Mutational Analysis of a Minibinder against a DUF2750 Domain-Containing Protein from Porphyromonas

The target is a DUF2750 domain-containing protein from the bacterial genus Porphyromonas; the sequence used here may be one domain of a longer chain. DUF stands for "domain of unknown function".

Target sequence: MNGLNIEEFMNLPYGKRFSYTISRIKENQTIWSFKRKSGKFSMNIGINDIPKLLVWSDENSAYYNLTKEWSNEKVVSISVEEFEKELYPKLLAGNYNILVATMEYKRGKVISAQNFLNLIRKD

The binder is a minibinder of 89 residues, and the design from which the work begins has this sequence.

Starting design: MTLEELLKEAEEIEKLDLAEILKSGDKEKQKELKKKAKKAKKNLKKKDKIVDKMEDSKEEEKKEKEIEKILKAGQKLIVAALGNKAYLN

Modelled complex:
Amino acid sequence: MNGLNIEEFMNLPYGKRFSYTISRIKENQTIWSFKRKSGKFSMNIGINDIPKLLVWSDENSAYYNLTKEWSNEKVVSISVEEFEKELYPKLLAGNYNILVATMEYKRGKVISAQNFLNLIRKD
Amino acid sequence: MTLEELLKEAEEIEKLDLAEILKSGDKEKQKELKKKAKKAKKNLKKKDKIVDKMEDSKEEEKKEKEIEKILKAGQKLIVAALGNKAYLN
């Protein structure tokens, strides 16, 4: 299921959108997310009241969600190595989660930062 | 609670003029809007539980438009009344 366009991705069931996204991040070793113009990574509080870092496997999926309340954010990428060194300690300290592959009006999957890192590391 | 009941709530939320209520300065209306947003937040958790129990992906696909309507209405209200952003330092 590599190389899906947005329409193909959006037509996947919930669980397949998650597993595809994890597989693509692991293969490419690149995480796509949002930043504020000030340089801080954006998080979704959502319905569970725990801030969650938004992540996608590709630039187009992130841009698809650059609407509404997120319209002033910037799409950015970081390597898995950079994520592990720079973001992961902060996410653990704050007890924050990861929101994987949320799409406009299609729910993403919430997992712990530890489980996310374990899933995307090579080896 | 059923997806039909959640969809009915979503339709009621879509009738609200959120911009007018927030701009009005009417503290009673804004307080009531926050109560509705908290209820919508609770109902979106119920929606997620219902969707999680759909083990057959065909069932989820069949109801996808209804699920999208429920999410759209709830998110719009929650964002307007409570906000949904934070930032990692």

The site on the target combines an exposed edge with a charged rim. Target residues S42, M43 and N44 lie in a strand, flanked by loop residues R36, K40, F41, I45, G46, I47, N48, D49 and P51. Nearby are the helical residues L87, K90 and L91, with Y96 in a loop. A second group of loop residues supplies most of the charge: K68, E69, W70 and E73 on one side, and E104, Y105, K106 and R107 on the other. The surface therefore offers greasy patches, a strand edge open to backbone pairing, and both positive and negative groups.

The starting design meets this site with three elements. In helix 3, binder residues K41, L44 and K45 contact I47 of the target, K41 also forms a salt bridge with D49, V51 rests against R107, and D52 forms a salt bridge with R107. In helix 4, E64 and E68 form salt bridges with K106, while L71 and K72 cover Y105. The C-terminal segment, from N84 to N89, runs along the target's strand edge through backbone hydrogen bonds to I45, M43 and F41. All structures and binding effects described here are computed, not measured. Each variant is compared with the current lead, which is replaced only when a variant scores above it.

The first variant carries V51A in helix 3 of the binder. V51 lies against R107 of the target. The mutation is predicted to be deleterious, and the starting design remains the current lead. The model gives no reliable placement for the variant, so its contacts cannot be read. A likely reason is size: alanine offers less nonpolar surface than valine to the carbon chain of R107.

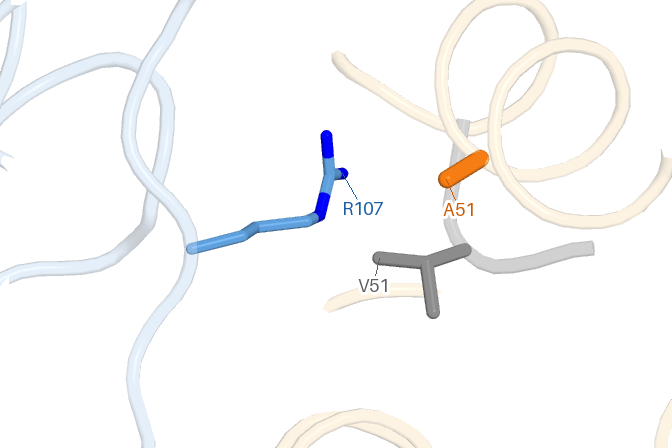
Close-up of V51A, with the old side chain in gray, the new one in orange and the target's R107 in blue. Only one of the repeated predictions is pictured each time, with dashes for its possible hydrogen bonds; the text follows the consensus of the predictions, so the two can differ.

The next variant combines two mutations, E60P in helix 4 and A86P in the C-terminal strand. E60 only just reaches Y14 of the target, whereas A86 pairs with M43 through the backbone and contacts M43, I45 and P51. Together the mutations are predicted to be strongly damaging, and the lead is unchanged. No dependable pose emerges. Proline lacks the backbone N–H that helices and strands ordinarily use, which probably harms both segments, but the pair does not show how much each mutation contributes.

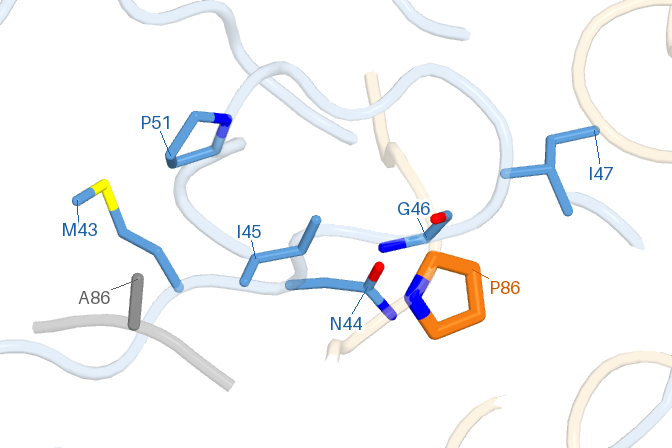
Close-up of A86P, with the variant laid onto the earlier design's pose and the target's M43, N44, I45, G46, I47 and P51 drawn.

K85E reverses a charge in the binder's strand. The K85 side chain forms a hydrogen bond to the backbone of E69, lies against E69 and W70, and makes a salt bridge with E73. Predicted affinity decreases sharply, so the lead stays as it was. The variant's position on the target is not predicted with confidence. The plausible cause is repulsion, since glutamate brings a negative charge to a place bordered by the target's E69 and E73.

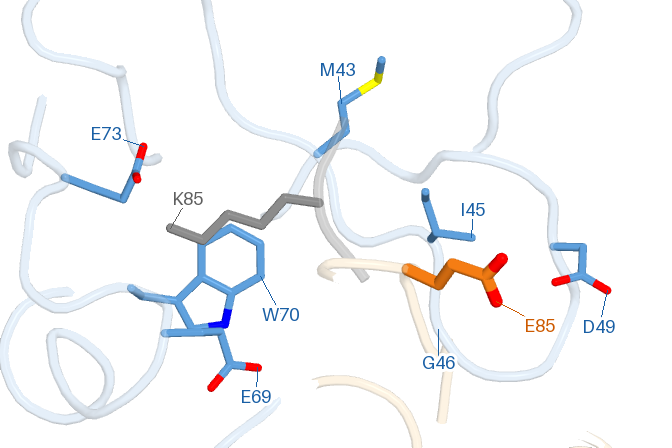
Close-up of K85E, with the variant laid onto the earlier design's pose and the target's M43, I45, G46, D49, E69, W70 and E73 drawn.

A86T returns to the neighboring strand position. In the lead, A86 pairs with M43 through the backbone and touches M43, I45 and P51. The mutation is predicted to be beneficial, and the variant becomes the current lead. T86 keeps the same backbone pairing and the same three neighbors, so the listed contacts do not explain the gain.

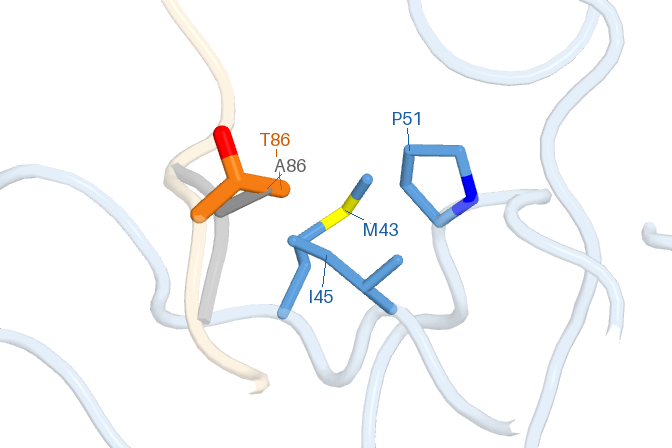
Close-up of A86T, with the target's M43, I45 and P51 drawn.

D56N acts in the loop between helices 3 and 4 of the binder. D56 makes only marginal contact with P13 of the target. The variant scores above the current lead and replaces it. N56 has no steady contact with the target, and elsewhere Y87 loses its contact with S42. The mutation removes a negative charge at nearly constant size, but nothing in the contacts shows why this should help.

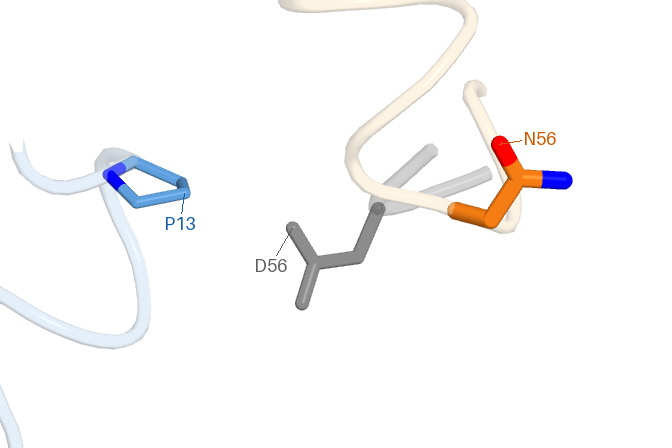
Close-up of D56N, with the target's P13 drawn.

L71R places a charged residue in helix 4, where L71 lies against Y105, K106 and R107 of the target. The mutation is predicted to be deleterious, and the lead is retained. The R71 side chain gains hydrogen bonds to the backbone of M103 and K106 and still covers R107, while E60 acquires a salt bridge with R107. In exchange, E68 loses its salt bridge with K106. That lost charge pairing may outweigh the new contacts.

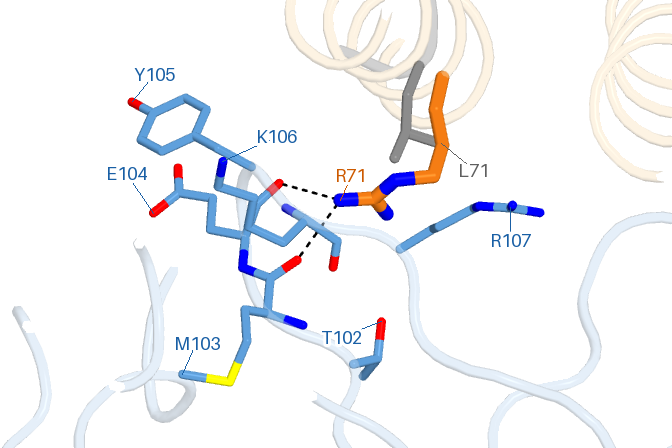
Close-up of L71R, with the target's T102, M103, E104, Y105, K106 and R107 drawn.

E60Q neutralizes a helix 4 side chain at the edge of the interface, where E60 comes only marginally close to Y14 and R107. Predicted affinity decreases, and the lead does not change. Q60 keeps no steady contact with the target. Glutamine is similar in size to glutamate but uncharged, so the probable loss is a mild attraction to the positive R107.

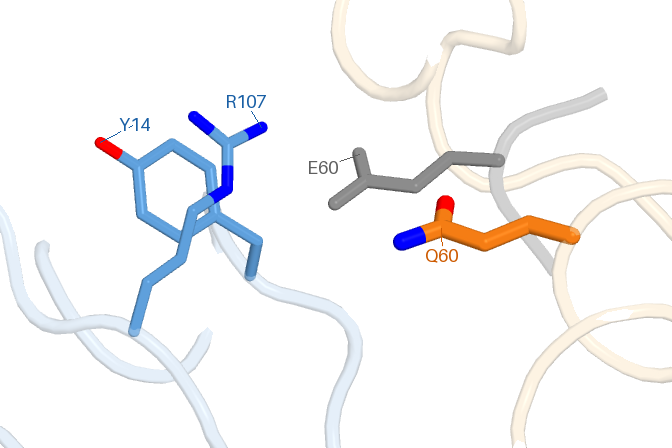
Close-up of E60Q, with the target's Y14 and R107 drawn.

The following variant joins K47L in helix 3 to L71R in helix 4. K47 grazes R107 of the target, and L71 covers Y105, K106 and R107. The pair is predicted to be advantageous and becomes the current lead. L47 has no steady contact with the target, while R71 lies against Y105 and R107, with its positive charge close to that of R107. L71R alone scores below the same lead, so the gain depends on K47L being present; whether K47L would suffice by itself is untested. One inference is that removing the lysine's positive charge relieves crowding of like charges around R107.

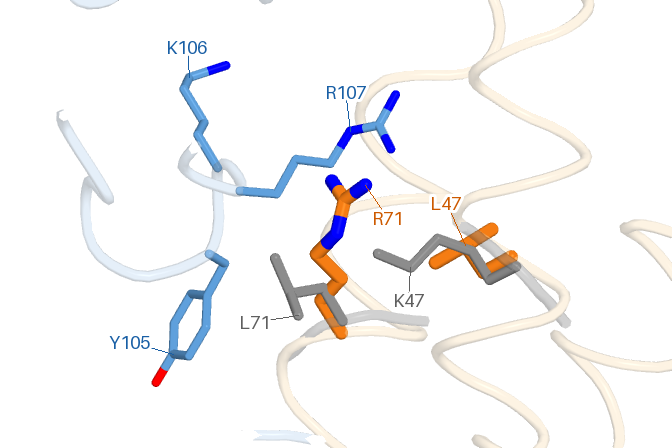
Close-up of L71R and K47L, with the target's Y105, K106 and R107 drawn.

R71Y and K85W are then tried together. R71 lies against Y105 and R107 despite its like charge near the latter. K85 forms a side-chain hydrogen bond to the backbone of E69, contacts E69 and W70, and makes a salt bridge with E73, although its charge also sits near R36. The double variant scores far below the current lead, which is kept. Its pose is too uncertain for new contacts to be assigned. Tryptophan cannot replace the positive charge of K85 opposite E73, a likely part of the loss, but the share due to R71Y cannot be separated.

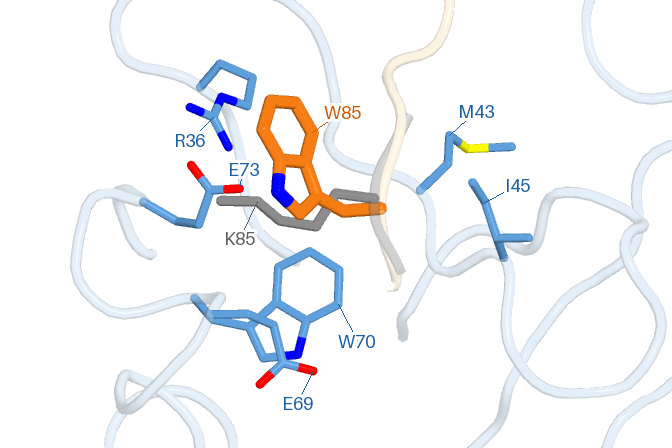
Close-up of K85W, with the target's R36, M43, I45, E69, W70 and E73 drawn.

N56L revisits the loop position, where N56 now touches P13 of the target. The mutation is predicted to be neutral, and the lead is unchanged. L56 makes no steady contact, but nearby E55 approaches Y14 and forms a salt bridge with R107, while K41 loses its contact with I47. These gains and losses may offset one another.

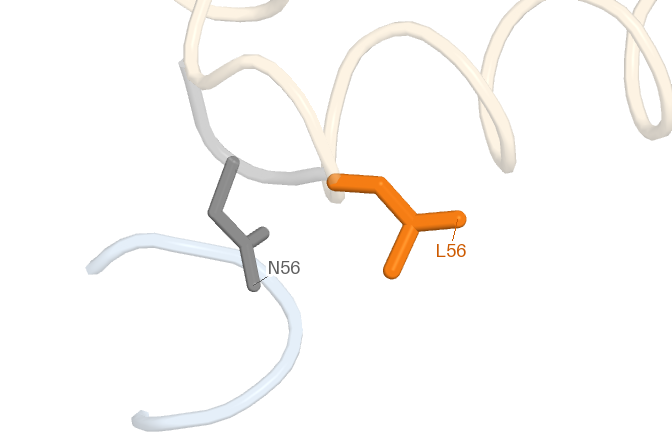
Close-up of N56L, with the old binder laid onto the new pose and no target residue close enough to be drawn.

D48K reverses a charge in helix 3. D48 lies against R107 of the target and forms a salt bridge with it. The mutation is predicted to be damaging, and the lead stands. K48 has no steady contact. E60 picks up a salt bridge with R107, but K45 loses N48 and N56 loses P13; K85 also no longer sits close to R36. The simplest explanation is electrostatic: lysine has the same charge as R107 and cannot replace the salt bridge made by aspartate.

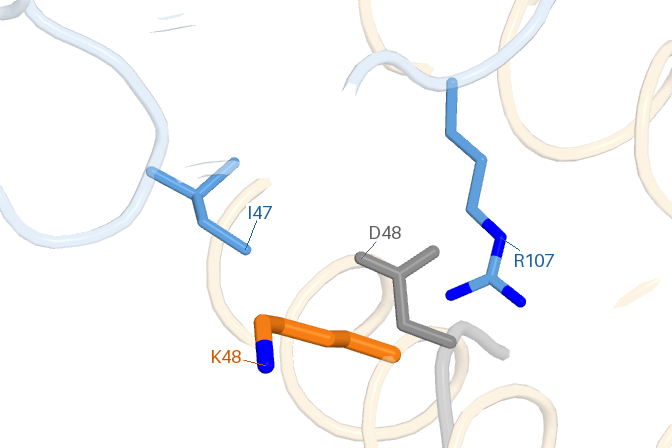
Close-up of D48K, with the target's I47 and R107 drawn.

K76E, in helix 4, is also a charge reversal, but K76 has no steady contact with the target. Predicted affinity increases, and the variant becomes the current lead. E76 forms a salt bridge with K68 of the target and a hydrogen bond to Y105. Elsewhere, E68 now lies against K106, and K85 is no longer close to R36. The gain plausibly comes from placing a negative charge within reach of the positive K68.

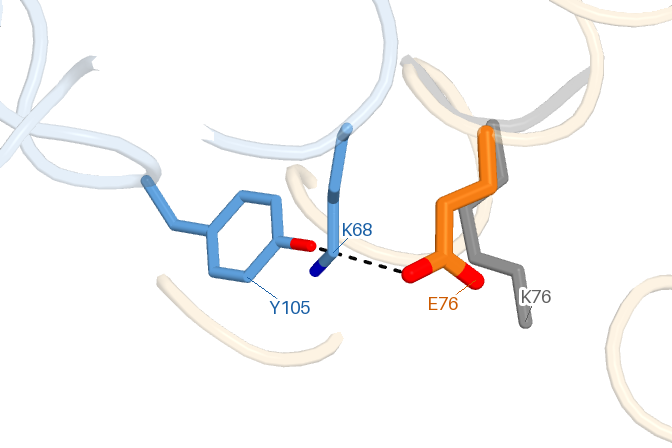
Close-up of K76E, with the target's K68 and Y105 drawn.

K46A shortens a helix 3 side chain that has no steady contact with the target. The mutation is predicted to be tolerated, with essentially no change in score, and is not carried forward. A46 also makes no steady contact, which fits a position that contributes little directly to the interface.

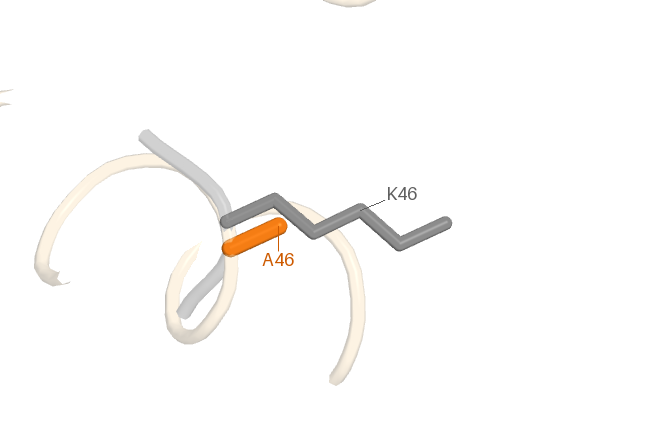
Close-up of K46A, with no target residue close enough to be drawn.

K46A is next paired with Q75N in helix 4. K46 is still without a steady target contact, whereas Q75 lies against Y105. The pair scores level with the current lead and does not replace it. A46 remains free of the target, and N75 retains only a marginal contact with Y105, as expected from its shorter side chain. N84 gains contact with E69 but loses its side-chain hydrogen bond to the backbone of G46, and E68 no longer lies against K106. The model appears to tolerate this modest rearrangement.

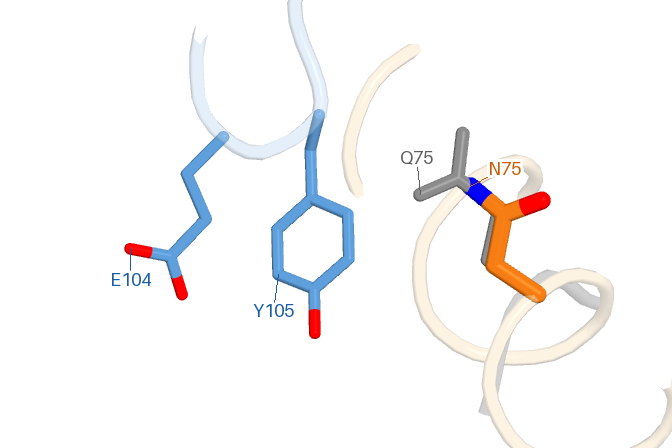
Close-up of Q75N, with the target's E104 and Y105 drawn.

Y87A removes an aromatic side chain from the binder's strand, where Y87 covers R36, K40 and S42 of the target. Despite the large reduction in size, the mutation is predicted to be neutral, and the lead remains. A87 touches only K40, and K85 again comes close to the like-charged R36. The contacts of Y87 therefore seem to add little to the predicted affinity.

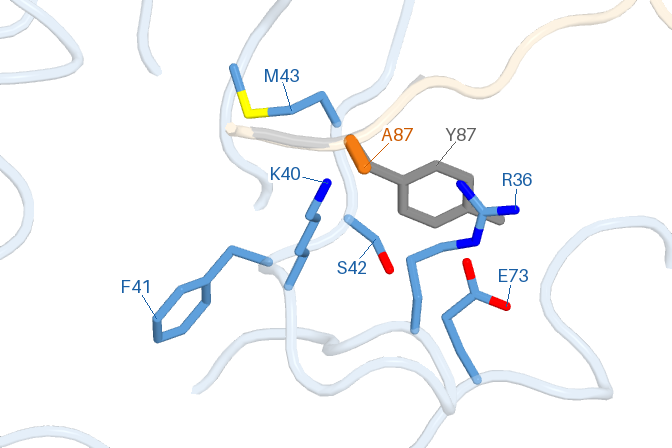
Close-up of Y87A, with the target's R36, K40, F41, S42, M43 and E73 drawn.

T86A restores the original residue at position 86. T86 pairs with M43 through the backbone and touches M43, I45 and P51. The variant is predicted to match the current lead, which keeps its threonine. A86 retains the same pairing and neighbors. The earlier benefit of threonine is thus not mirrored by a loss here; it may depend on the surrounding sequence, and the contacts do not settle the question.

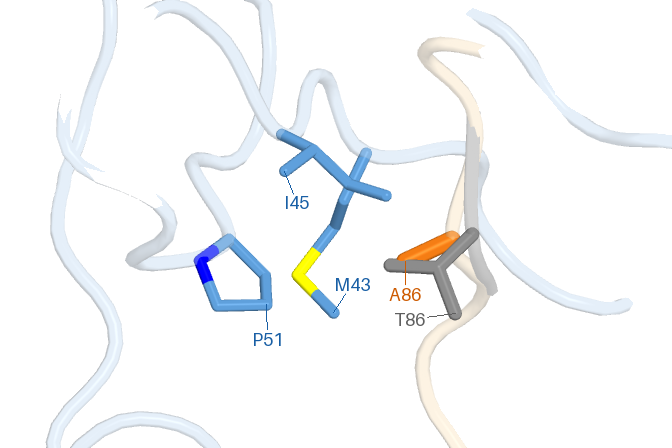
Close-up of T86A, with the target's M43, I45 and P51 drawn.

Y87Q exchanges the same tyrosine, with its contacts to R36, K40 and S42, for a polar, non-aromatic residue. The mutation is predicted to be tolerated, leaving the lead in place. Q87 forms a hydrogen bond to R36 and touches K40, while K85 moves near R36. As with alanine, the outcome suggests that this position does not require an aromatic ring.

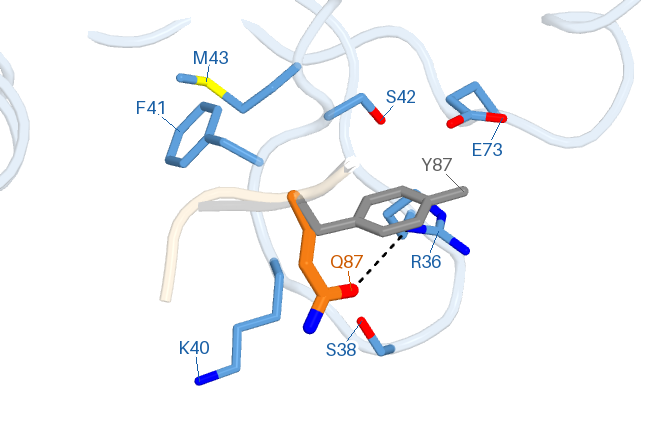
Close-up of Y87Q, with the target's R36, S38, K40, F41, S42, M43 and E73 drawn.

L88A trims the residue that follows the strand. L88 pairs with F41 through the backbone, and its side chain covers M43, K90, L91 and Y96 of the target. The mutation is predicted to be deleterious, and the lead is retained. A88 keeps the backbone pairing and the contacts with M43 and Y96 but loses K90 and L91. The smaller side chain probably leaves part of this greasy patch uncovered.

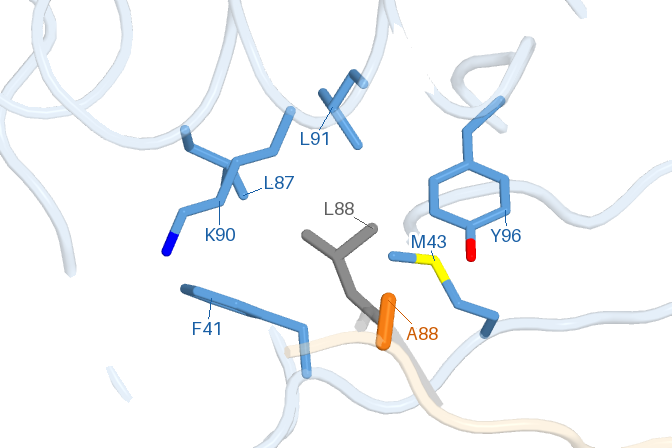
Close-up of L88A, with the target's F41, M43, L87, K90, L91 and Y96 drawn.

D48E lengthens the acidic side chain in helix 3 that forms a salt bridge with R107. It is predicted to be neutral, and D48 stays in the lead. E48 preserves the salt bridge, although E68 loses its contact with K106. Since both residues are acidic, the result is consistent with a need for negative charge rather than for one exact length.

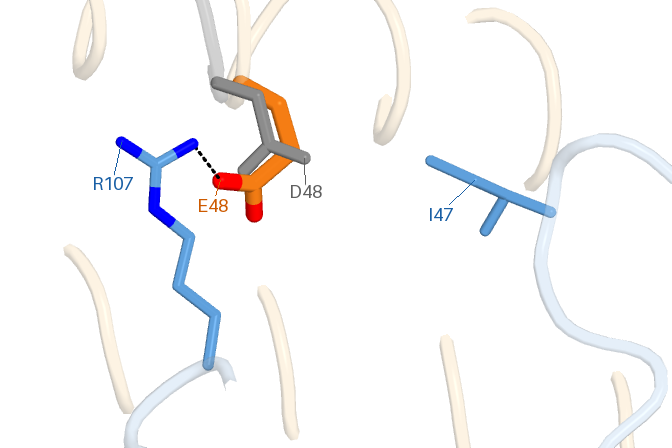
Close-up of D48E, with the target's I47 and R107 drawn.

The overall best design is therefore the lead established by K76E. It differs from the starting design by K47L, D56N, L71R, K76E and A86T, and it is predicted to bind far better than that design, with a confidently modelled interface.

Final design: MTLEELLKEAEEIEKLDLAEILKSGDKEKQKELKKKAKKAKKNLKKLDKIVDKMENSKEEEKKEKEIEKIRKAGQELIVAALGNKTYLN

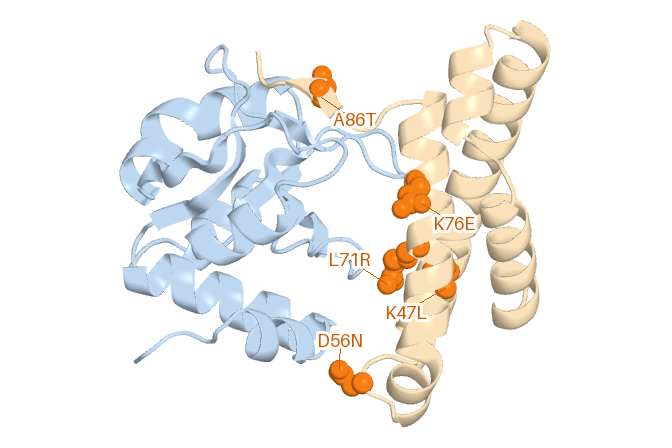
The whole final complex, with the target in pale blue, the binder in pale orange and the side chains that differ from the start shown as orange spheres.

Taken together, the predictions favor a binder that matches the target's charges and covers its greasy strand edge. Around R107, they favor an acidic residue at position 48, where aspartate and glutamate perform alike and lysine does not, and they favor keeping the negative charge of E60. V51 is better left as valine than cut to alanine. At position 76, glutamate is favored because it can meet K68 and Y105. On the other side of the site, K85 appears central: a positive side chain suits E73 and the backbone of E69, glutamate is strongly disfavored, and tryptophan fares badly in a pair that leaves some doubt.

Along the strand edge, the backbone pairing with M43 accepts either alanine or threonine at position 86, with the advantage of threonine dependent on context. Proline is best avoided there and at position 60, although the two were tested only together. L88 should remain large and nonpolar to cover K90 and L91 as well as M43 and Y96. Positions 46, 75 and 87 leave more freedom, and position 56 accepts asparagine or leucine. Arginine at position 71 is favored only alongside leucine at position 47, so those two are best treated as a unit. The main things to avoid are positive charge at position 48, negative charge at position 85, and the loss of nonpolar bulk at positions 51 and 88.